# An antibody Fv against a pyridoxamine 5'-phosphate oxidase domain protein

The target was a pyridoxamine 5'-phosphate oxidase N-terminal domain-containing protein.

Target sequence: MDAWTALGEGKYLLVTTFKRDGTPVATPVWVAVDGTDLVFWTVRDSWKVKRLRRDPRVEVGPSDLRGNPLGPSTAARARLLDDPTSERVRRLIQRKYGILGRLTIGGSRLRRGTKGTIGVAISQDPPPA

Starting Fv, with heavy and light chains each numbered sequentially: VH: QITLKESGPTLVKPTQTLTLTCTFSGFSLSPGLVFISWIRQPPGKALEWLALISSDGFSYNNPSLKSRLTVTKDTSKNQVVLTMTNMDPVDTATYYCARLDIAQPFDYWGQGTLVTVSS VL: DIQMTQSPSSLSTSVGDRVTITCRASQGNIHYLAWYQQKPGKAPKLLIYEGSRLGSGVASRFSGSGSGTDFTFTISSLQPEDVATYFCQQYLGDDFTFGQGTKLEIK

A model of the two together, with the target as the first chain:
């Protein structure tokens, strides 16, 4: 299993986004593998999503539940997903995290509605030619 | 200090409805992160998870018992109530409420209350 | 749902001995497995979570390991206060399921 896929198979992914002044903000998230992408879901009306709308650059690495890095970071790019693809991401997370995923996504859907959260895909940078 | 305590009847007759209350303190329920769960243990047997509820009203019942179980909450009193209908002698067990933290499942438990269903 | 099977069902051993209890899941790829201690007449106490992480305030003689479907719980040096029933619990499937327990006694 390559290093990129291993990031998506781990318990938590540390996703670093950047403020306008370049300040990094690292957040632990639940992650799944979707083809060649790493995917996660988050609150649509969050600072993380606002940062990604402006600047799609991220760094990703393995994490514990508190956001402590468990290994090196890798540069990557994120994109915000449309509603049907976001629903696919929620289903992938529910399958990976089981009852805990069901509780978390179900509670969020009850409180925020389905459109209150959004999926995010993270693509590995292409290698140099 | 995190505490949970079960209260309710210790003896019920077959077909009656059991109502148990969990009173908790030292923490707050958080949607998607912290829940109250009911778990029972028949004498000498394995634990069986019954149901859970969060502060936003999301609840989930064990599918094998779902028609018999109702879980409600009174967040202002830090209480969660389990109702279980049509009790049978096989439902004799110690009933626990426990905190479910999504990071560390069932990390705090009440002392439990033995409920005997007399034939 | 995921069924949990423990082995052995009971164990009698001496103070200072190494104790090993196993837990097997009916389906693989379990990342979320916990171990509990239940002393007679008491509520369960969480010892290990995520297969190998020690719970808060739990003595370092307790440990967990394993992956996939096979998990091991170890007491490195048995103490008199460790007389209890120990059981595993998966929290990955569509519900929470518990092992039947292993009753640990001292000779």
């Amino acid at each position: 299993m390559d290093a990129w896929t291993a990031l998506g198979e781990g318990k938590y992914l540390l996703v670093t986004t950047f403020k306008r002044d370049g300040t990094p903000v690292a957040t632990p998230v639940w992650v799944a593998v979707d083809g060649t992408d790493l995917v996660f879901w988050t609150v649509r009306d969050s600072w993380k999503v606002k940062r990604l709308r402006r600047d799609p650059r991220v760094e990703v690495g393995p994490s514990d539940l508190r956001g402590n890095p468990l290994g090196p970071s890798t540069a990557a790019r994120a994109r915000l997903l449309d509603d049907p693809t976001s629903e696919r991401v929620r289903r992938l997370i529910q399958r990976k995290y089981g009852i805990l995923g069901r509780l978390t996504i179900g509670g969020s859907r009850l409180r925020r509605g389905t459109k209150g959260t959004i999926g995010v895909a993270i693509s590995q940078d292409p290698p140099p030619a | 200090q995190i505490t949970l305590k079960e209260s309710g009847p210790t003896l019920v007759k077959p077909t009656q409805t059991l109502t148990l209350t969990c009173t908790f303190s030292g923490f707050s329920l958080s949607p998607g992160l912290v829940f109250i769960s009911w778990i029972r243990q028949p004498p000498g047997k394995a634990l069986e998870w019954l149901a859970l509820i969060s502060s936003d009203g999301f609840s989930y019942n064990n599918p094998s018992l779902k028609s018999r179980l109702t879980v409600t909450k009174d967040t202002s009193k830090n209480q969660v109530v389990l109702t279980m209908t049509n009790m049978d002698p096989v439902d004799t067990a110690t009933y626990y409420c426990a905190r479910l933290d999504i990071a560390q499942p069932f990390d705090y438990w009440g002392q439990g209350t033995l409920v005997t269903v007399s034939s | 749902d995921i069924q949990m099977t423990q082995s052995p069902s009971s164990l009698s051993t001496s103070v200072g001995d190494r104790v090993t209890i196993t837990c097997r899941a009916s389906q693989g790829n379990i990342h979320y497995l916990a171990w509990y201690q239940q002393k007679p007449g008491k509520a369960p106490k969480l010892l290990i979570y995520e297969g190998s992480r020690l719970g808060s305030g739990v003595a370092s003689r307790f440990s967990g390991s394993g992956s996939g479907t096979d998990f091991t719980f170890t007491i490195s040096s048995l103490q008199p206060e460790d007389v209890a029933t120990y059981f595993c619990q998966q929290y990955l499937g569509d519900d929470f399921t518990f092992g039947q327990g292993t009753k640990l006694e001292i000779k």

However plausible, all structures and binding effects here were computed, not measured.

## Heavy CDR2, light CDR1 and the CDR3 loops

The variant bearing heavy F58T and I102F with light Y32N and Y91E was predicted to bind about as well as the starting design. Heavy F102 kept the isoleucine's contacts with target W30 and L100 and added K11, Y12 and Y97. The other mutations each removed a ring that had rested against the target, leaving only glancing contacts, so gains and losses may have cancelled. The start remained the working design.

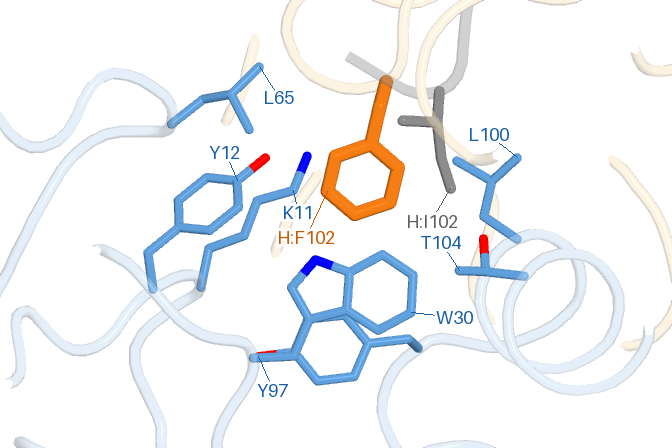
Heavy I102F is shown with the old side chain gray, the new one orange, and target residues including K11, Y12, W30, Y97 and L100 blue. The close-ups each come from a single predicted structure, whose polar contacts are dashed; the text goes by what most predictions agree on, which may be fewer bonds.

Basically, heavy A103K with light Y91M left predicted binding where it was, and neither was kept. Heavy K103 lost the alanine's contact with target L65. Light M91 lay against target L100 as the tyrosine had and added a backbone hydrogen bond to I99, suggesting that a ring was not essential there.

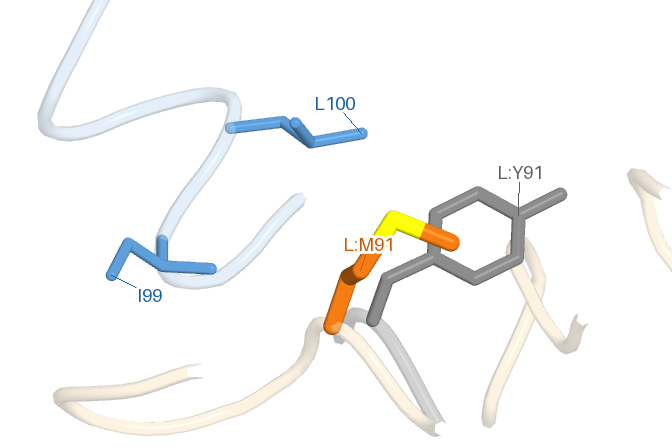
Light Y91M is shown beside target I99 and L100.

## The CDR2 loops

The short version for heavy D56Y with light R53Y: binding was predicted to improve. Heavy 56 exchanged a salt bridge to target R111 for packing against it, plausibly because a ring can lie along an arginine's flat tip and aliphatic stem. Light 53 only grazed target D64 before and after. Elsewhere, light E50 gained contact with target Y12, and heavy F58 lost target G107. Neither mutation could be credited alone, and both entered the working design.

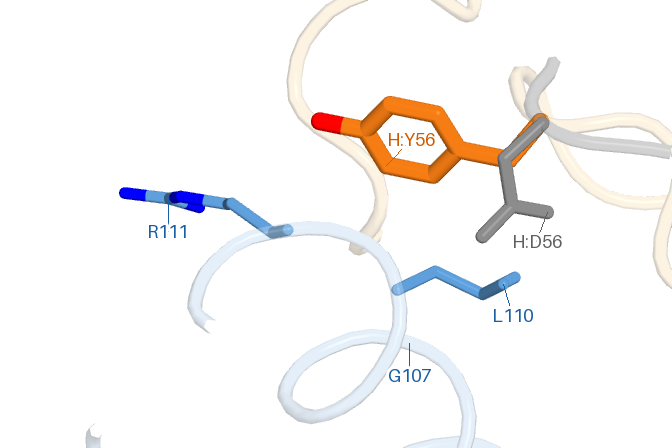
Heavy D56Y is shown near target G107, L110 and R111, with the old binder laid onto the new pose.

## Light CDR3 and CDR1

The computed outcome of light Y91F with D95R was no real change in binding. Light F91 still met target L100 without its hydroxyl, while light 95 continued to skim target I99. The salt bridge from light D94 to target R102 disappeared without evident net cost. The working design stood.

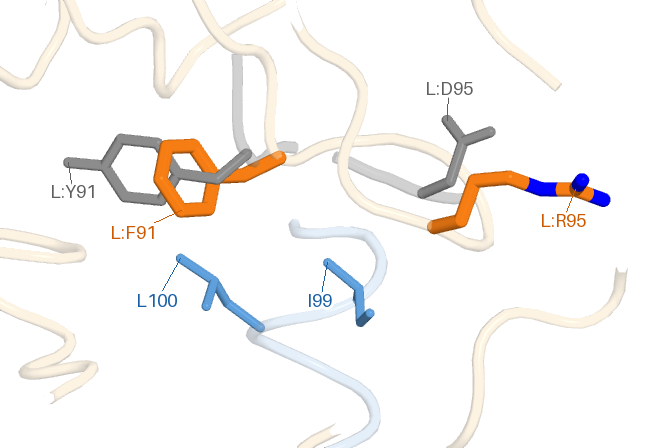
Light Y91F and D95R are shown with target I99 and L100.

The variant bearing light H31Q and Y32V was expected to hold the target about as well as the working design. Light H31 had contacted target K11 and K96, while light Y32 had hydrogen-bonded to target Y12 and W30 and leaned on Y97. The replacements managed only a brush between valine and target K11. The contacts did not explain why this cost so little, and the pair was set aside.

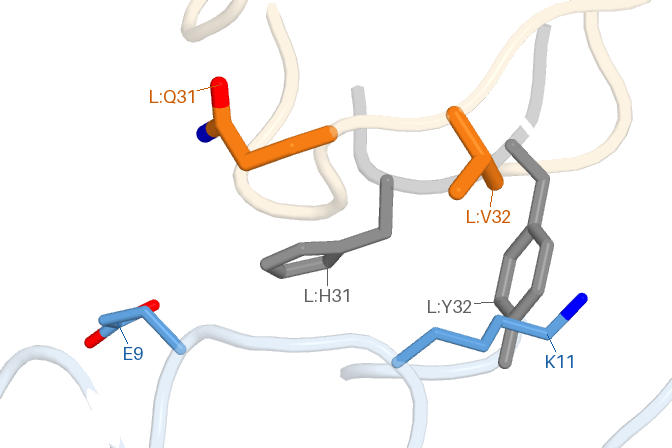
Light Y32V and H31Q are shown near target E9 and K11, with the old binder laid onto the new pose.

## Heavy CDR2 and the light loops along the target's helical face

Basically, heavy Y56F with Y60F moved modelled binding neither up nor down. Heavy 56 shifted from target R111 to L110. Heavy 60 traded contact with target I99 and a hydrogen bond to R102 for packing against R102 and L103. Both hydroxyls seemed dispensable, though the working design retained them.

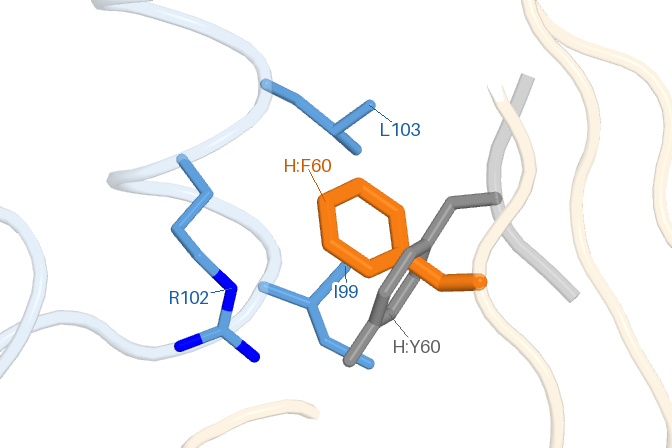
Heavy Y60F is shown with target I99, R102 and L103.

The short version for heavy Y60F with light Y49K, L92W and D95K: no predicted change. Heavy F60 covered target I99, R102 and L103. Light W92 kept target Y97 and reached K96 but lost backbone hydrogen bonds to G98 and I99. Neither light-chain lysine found a lasting partner, costing framework position 49 its contact with target L65. Nothing was carried forward.

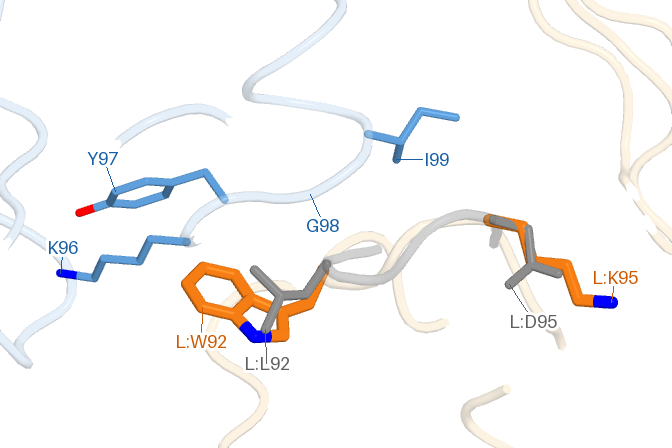
Light L92W and D95K are shown with target K96, Y97, G98 and I99.

The predicted outcome of heavy L52M with light G93E was a loss of binding, and both were dropped. Heavy L52 had touched target L103, and light G93 had formed a backbone hydrogen bond with target I99. The variant could not be placed reliably, so its contacts were unknown. A glutamate may have crowded that close backbone approach, but the methionine could also have been responsible.

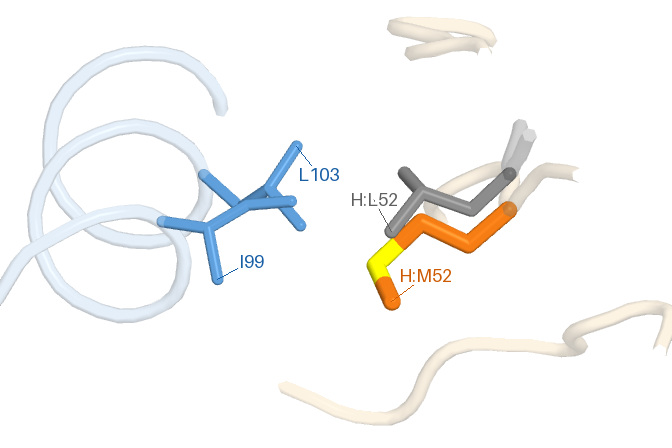
Heavy L52M is shown near target I99 and L103.

The variant bearing heavy F58L and light D94N was predicted to bind less well than the working design and was discarded. Heavy F58 had spanned target L103 and L110, and light D94 had paired with target R102. No dependable new pose emerged. Because that salt bridge had earlier vanished without net penalty, reduced packing at heavy 58 was a reasonable, unproven suspect.

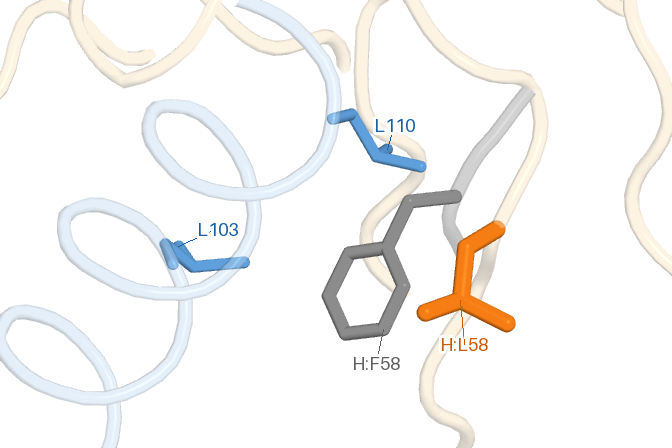
Heavy F58L is shown near target L103 and L110, with the variant laid onto the earlier design's pose.

Basically, light Y32F with D94Y left computed binding level, and neither was adopted. Light F32 gave up the hydrogen bonds to target Y12 and W30 and settled against K11, Y97 and L100. Light Y94 replaced the salt bridge to target R102 with packing, again suggesting that this charge pair was optional.

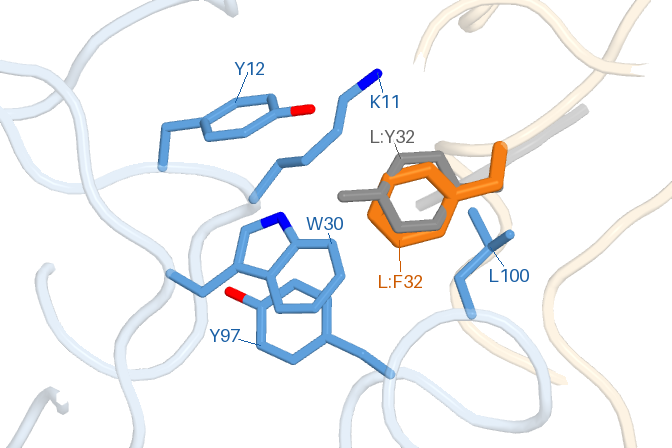
Light Y32F is shown among target K11, Y12, W30, Y97 and L100.

## The CDR2 contacts with target L103, R111 and D64

The short version for heavy L52W, Y56Q, F58P and Y60H: much weaker predicted binding. The original residues had lined the target helix from I99 to R111, and their replacements yielded no trustworthy pose. Extra bulk, greater polarity or proline's backbone constraint could each have spoiled the fit. All were rejected.

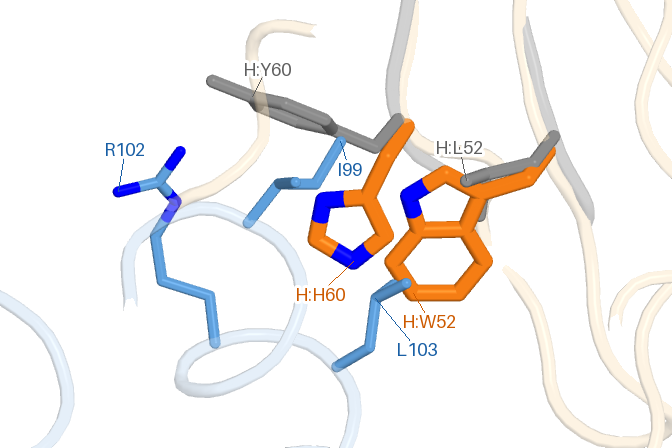
Heavy L52W and Y60H are shown near target I99, R102 and L103, with the variant laid onto the earlier design's pose.

The modelled outcome of heavy Y56E with light Y53R was a loss of binding, so both tyrosines stayed. Heavy E56 still lay against target R111 but formed no salt bridge, and light R53 lost the faint contact with target D64. Light E50 also lost its packing against target Y12. This near return to the start supported the tyrosine pair without separating their contributions.

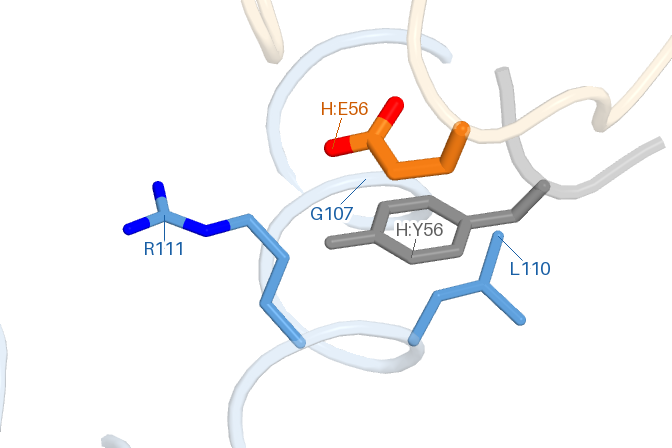
Heavy Y56E is shown with target G107, L110 and R111.

## The CDR1 loops and their neighbours

The variant bearing heavy F35R, Y60F and I102L with light D94P was predicted to bind far worse than the working design and was abandoned. Heavy F35 and I102 had touched target L103 and L100, respectively, while heavy Y60 and light D94 had engaged target R102. The new pose was too uncertain to interpret. Since heavy Y60F had been tolerated before, likelier causes included a charge beside target L103 or a proline distorting light CDR3.

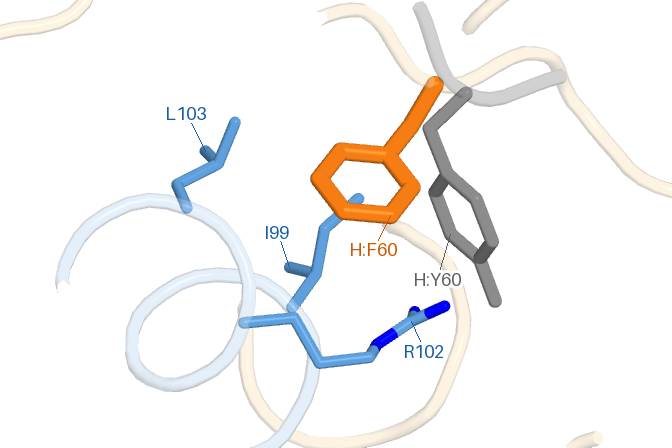
Heavy Y60F is shown beside target I99, R102 and L103.

Basically, light Y32K with Y49F made no real difference to expected binding and was not retained. Of the tyrosine's contacts, light K32 preserved only a hydrogen bond to target Y12. Light 49 loosened from target L65, merely brushing it and R66. Both positions again appeared tolerant.

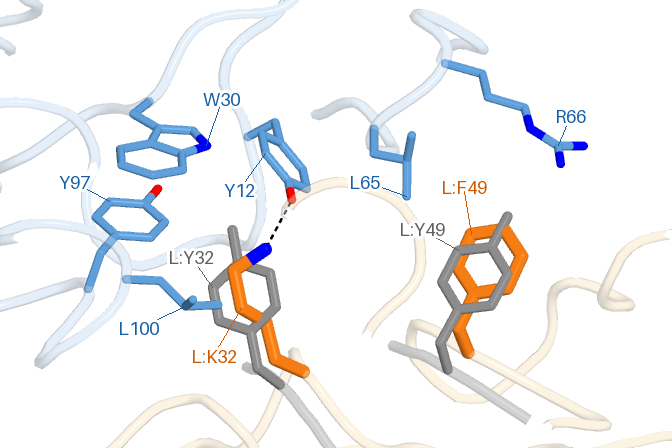
Light Y32K and Y49F are shown with target residues including Y12, W30, L65 and R66.

The short version for heavy F35A, F58M and Y60F with light Y32F: much stronger predicted binding. Heavy A35 gave up contact with target L103, while heavy M58 kept target L103 and L110 and added G106. Heavy F60 lost its hydrogen bond but covered target I99, R102 and L103. Light F32 likewise exchanged hydrogen bonds for packing against target K11, Y97 and L100, and light H31 gained a hydrogen bond to the backbone of target E9.

Both new phenylalanines had appeared in neutral variants, which pointed toward heavy 35, heavy 58 or the combination. Perhaps a small alanine and a flexible methionine let the helix seat better, but no variant isolated either. All four mutations were kept.

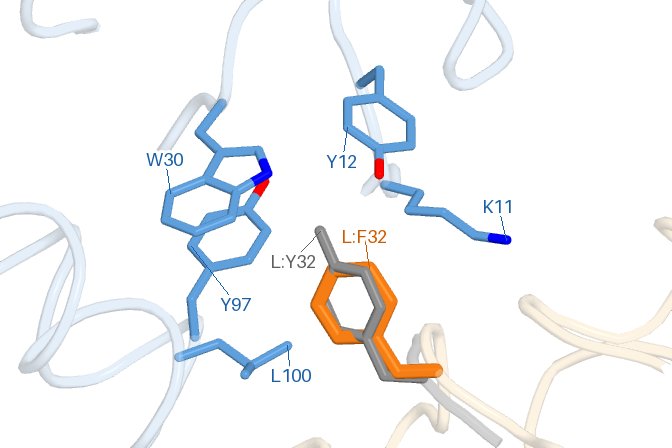
Light Y32F is shown with target K11, Y12, W30, Y97 and L100.

## The whole interface

The best design combined heavy F35A, D56Y, F58M and Y60F with light Y32F and R53Y. It was predicted to bind far better than the start, with moderate confidence in its modelled interface.

Final sequence: VH: QITLKESGPTLVKPTQTLTLTCTFSGFSLSPGLVAISWIRQPPGKALEWLALISSYGMSFNNPSLKSRLTVTKDTSKNQVVLTMTNMDPVDTATYYCARLDIAQPFDYWGQGTLVTVSS VL: DIQMTQSPSSLSTSVGDRVTITCRASQGNIHFLAWYQQKPGKAPKLLIYEGSYLGSGVASRFSGSGSGTDFTFTISSLQPEDVATYFCQQYLGDDFTFGQGTKLEIK

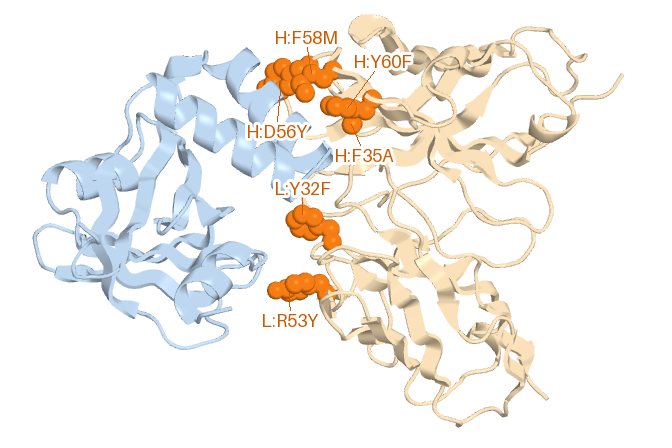
The final complex is shown with the target pale blue, the binder pale orange and the side chains that differ from the start as orange spheres.

The predictions favored a largely nonpolar surface along the target helix from I99 to R111: leucine at heavy 52, aromatic rings at heavy 56 and 60, and methionine at heavy 58 alongside alanine at heavy 35. Heavy I102 and light F32 and Y91 covered target L100, while light L92 and G93 bonded to the target backbone at G98 and I99. On the polar side, light H31 and E50 engaged target K11, and light Y53 hydrogen-bonded to target D64.

The predictions disfavored an acid at heavy 56 paired with arginine at light 53, as well as wholesale replacement of the heavy CDR2 contacts. Heavy F35R, L52M and F58L and light G93E, D94N and D94P also looked best avoided, though each was judged only in combination.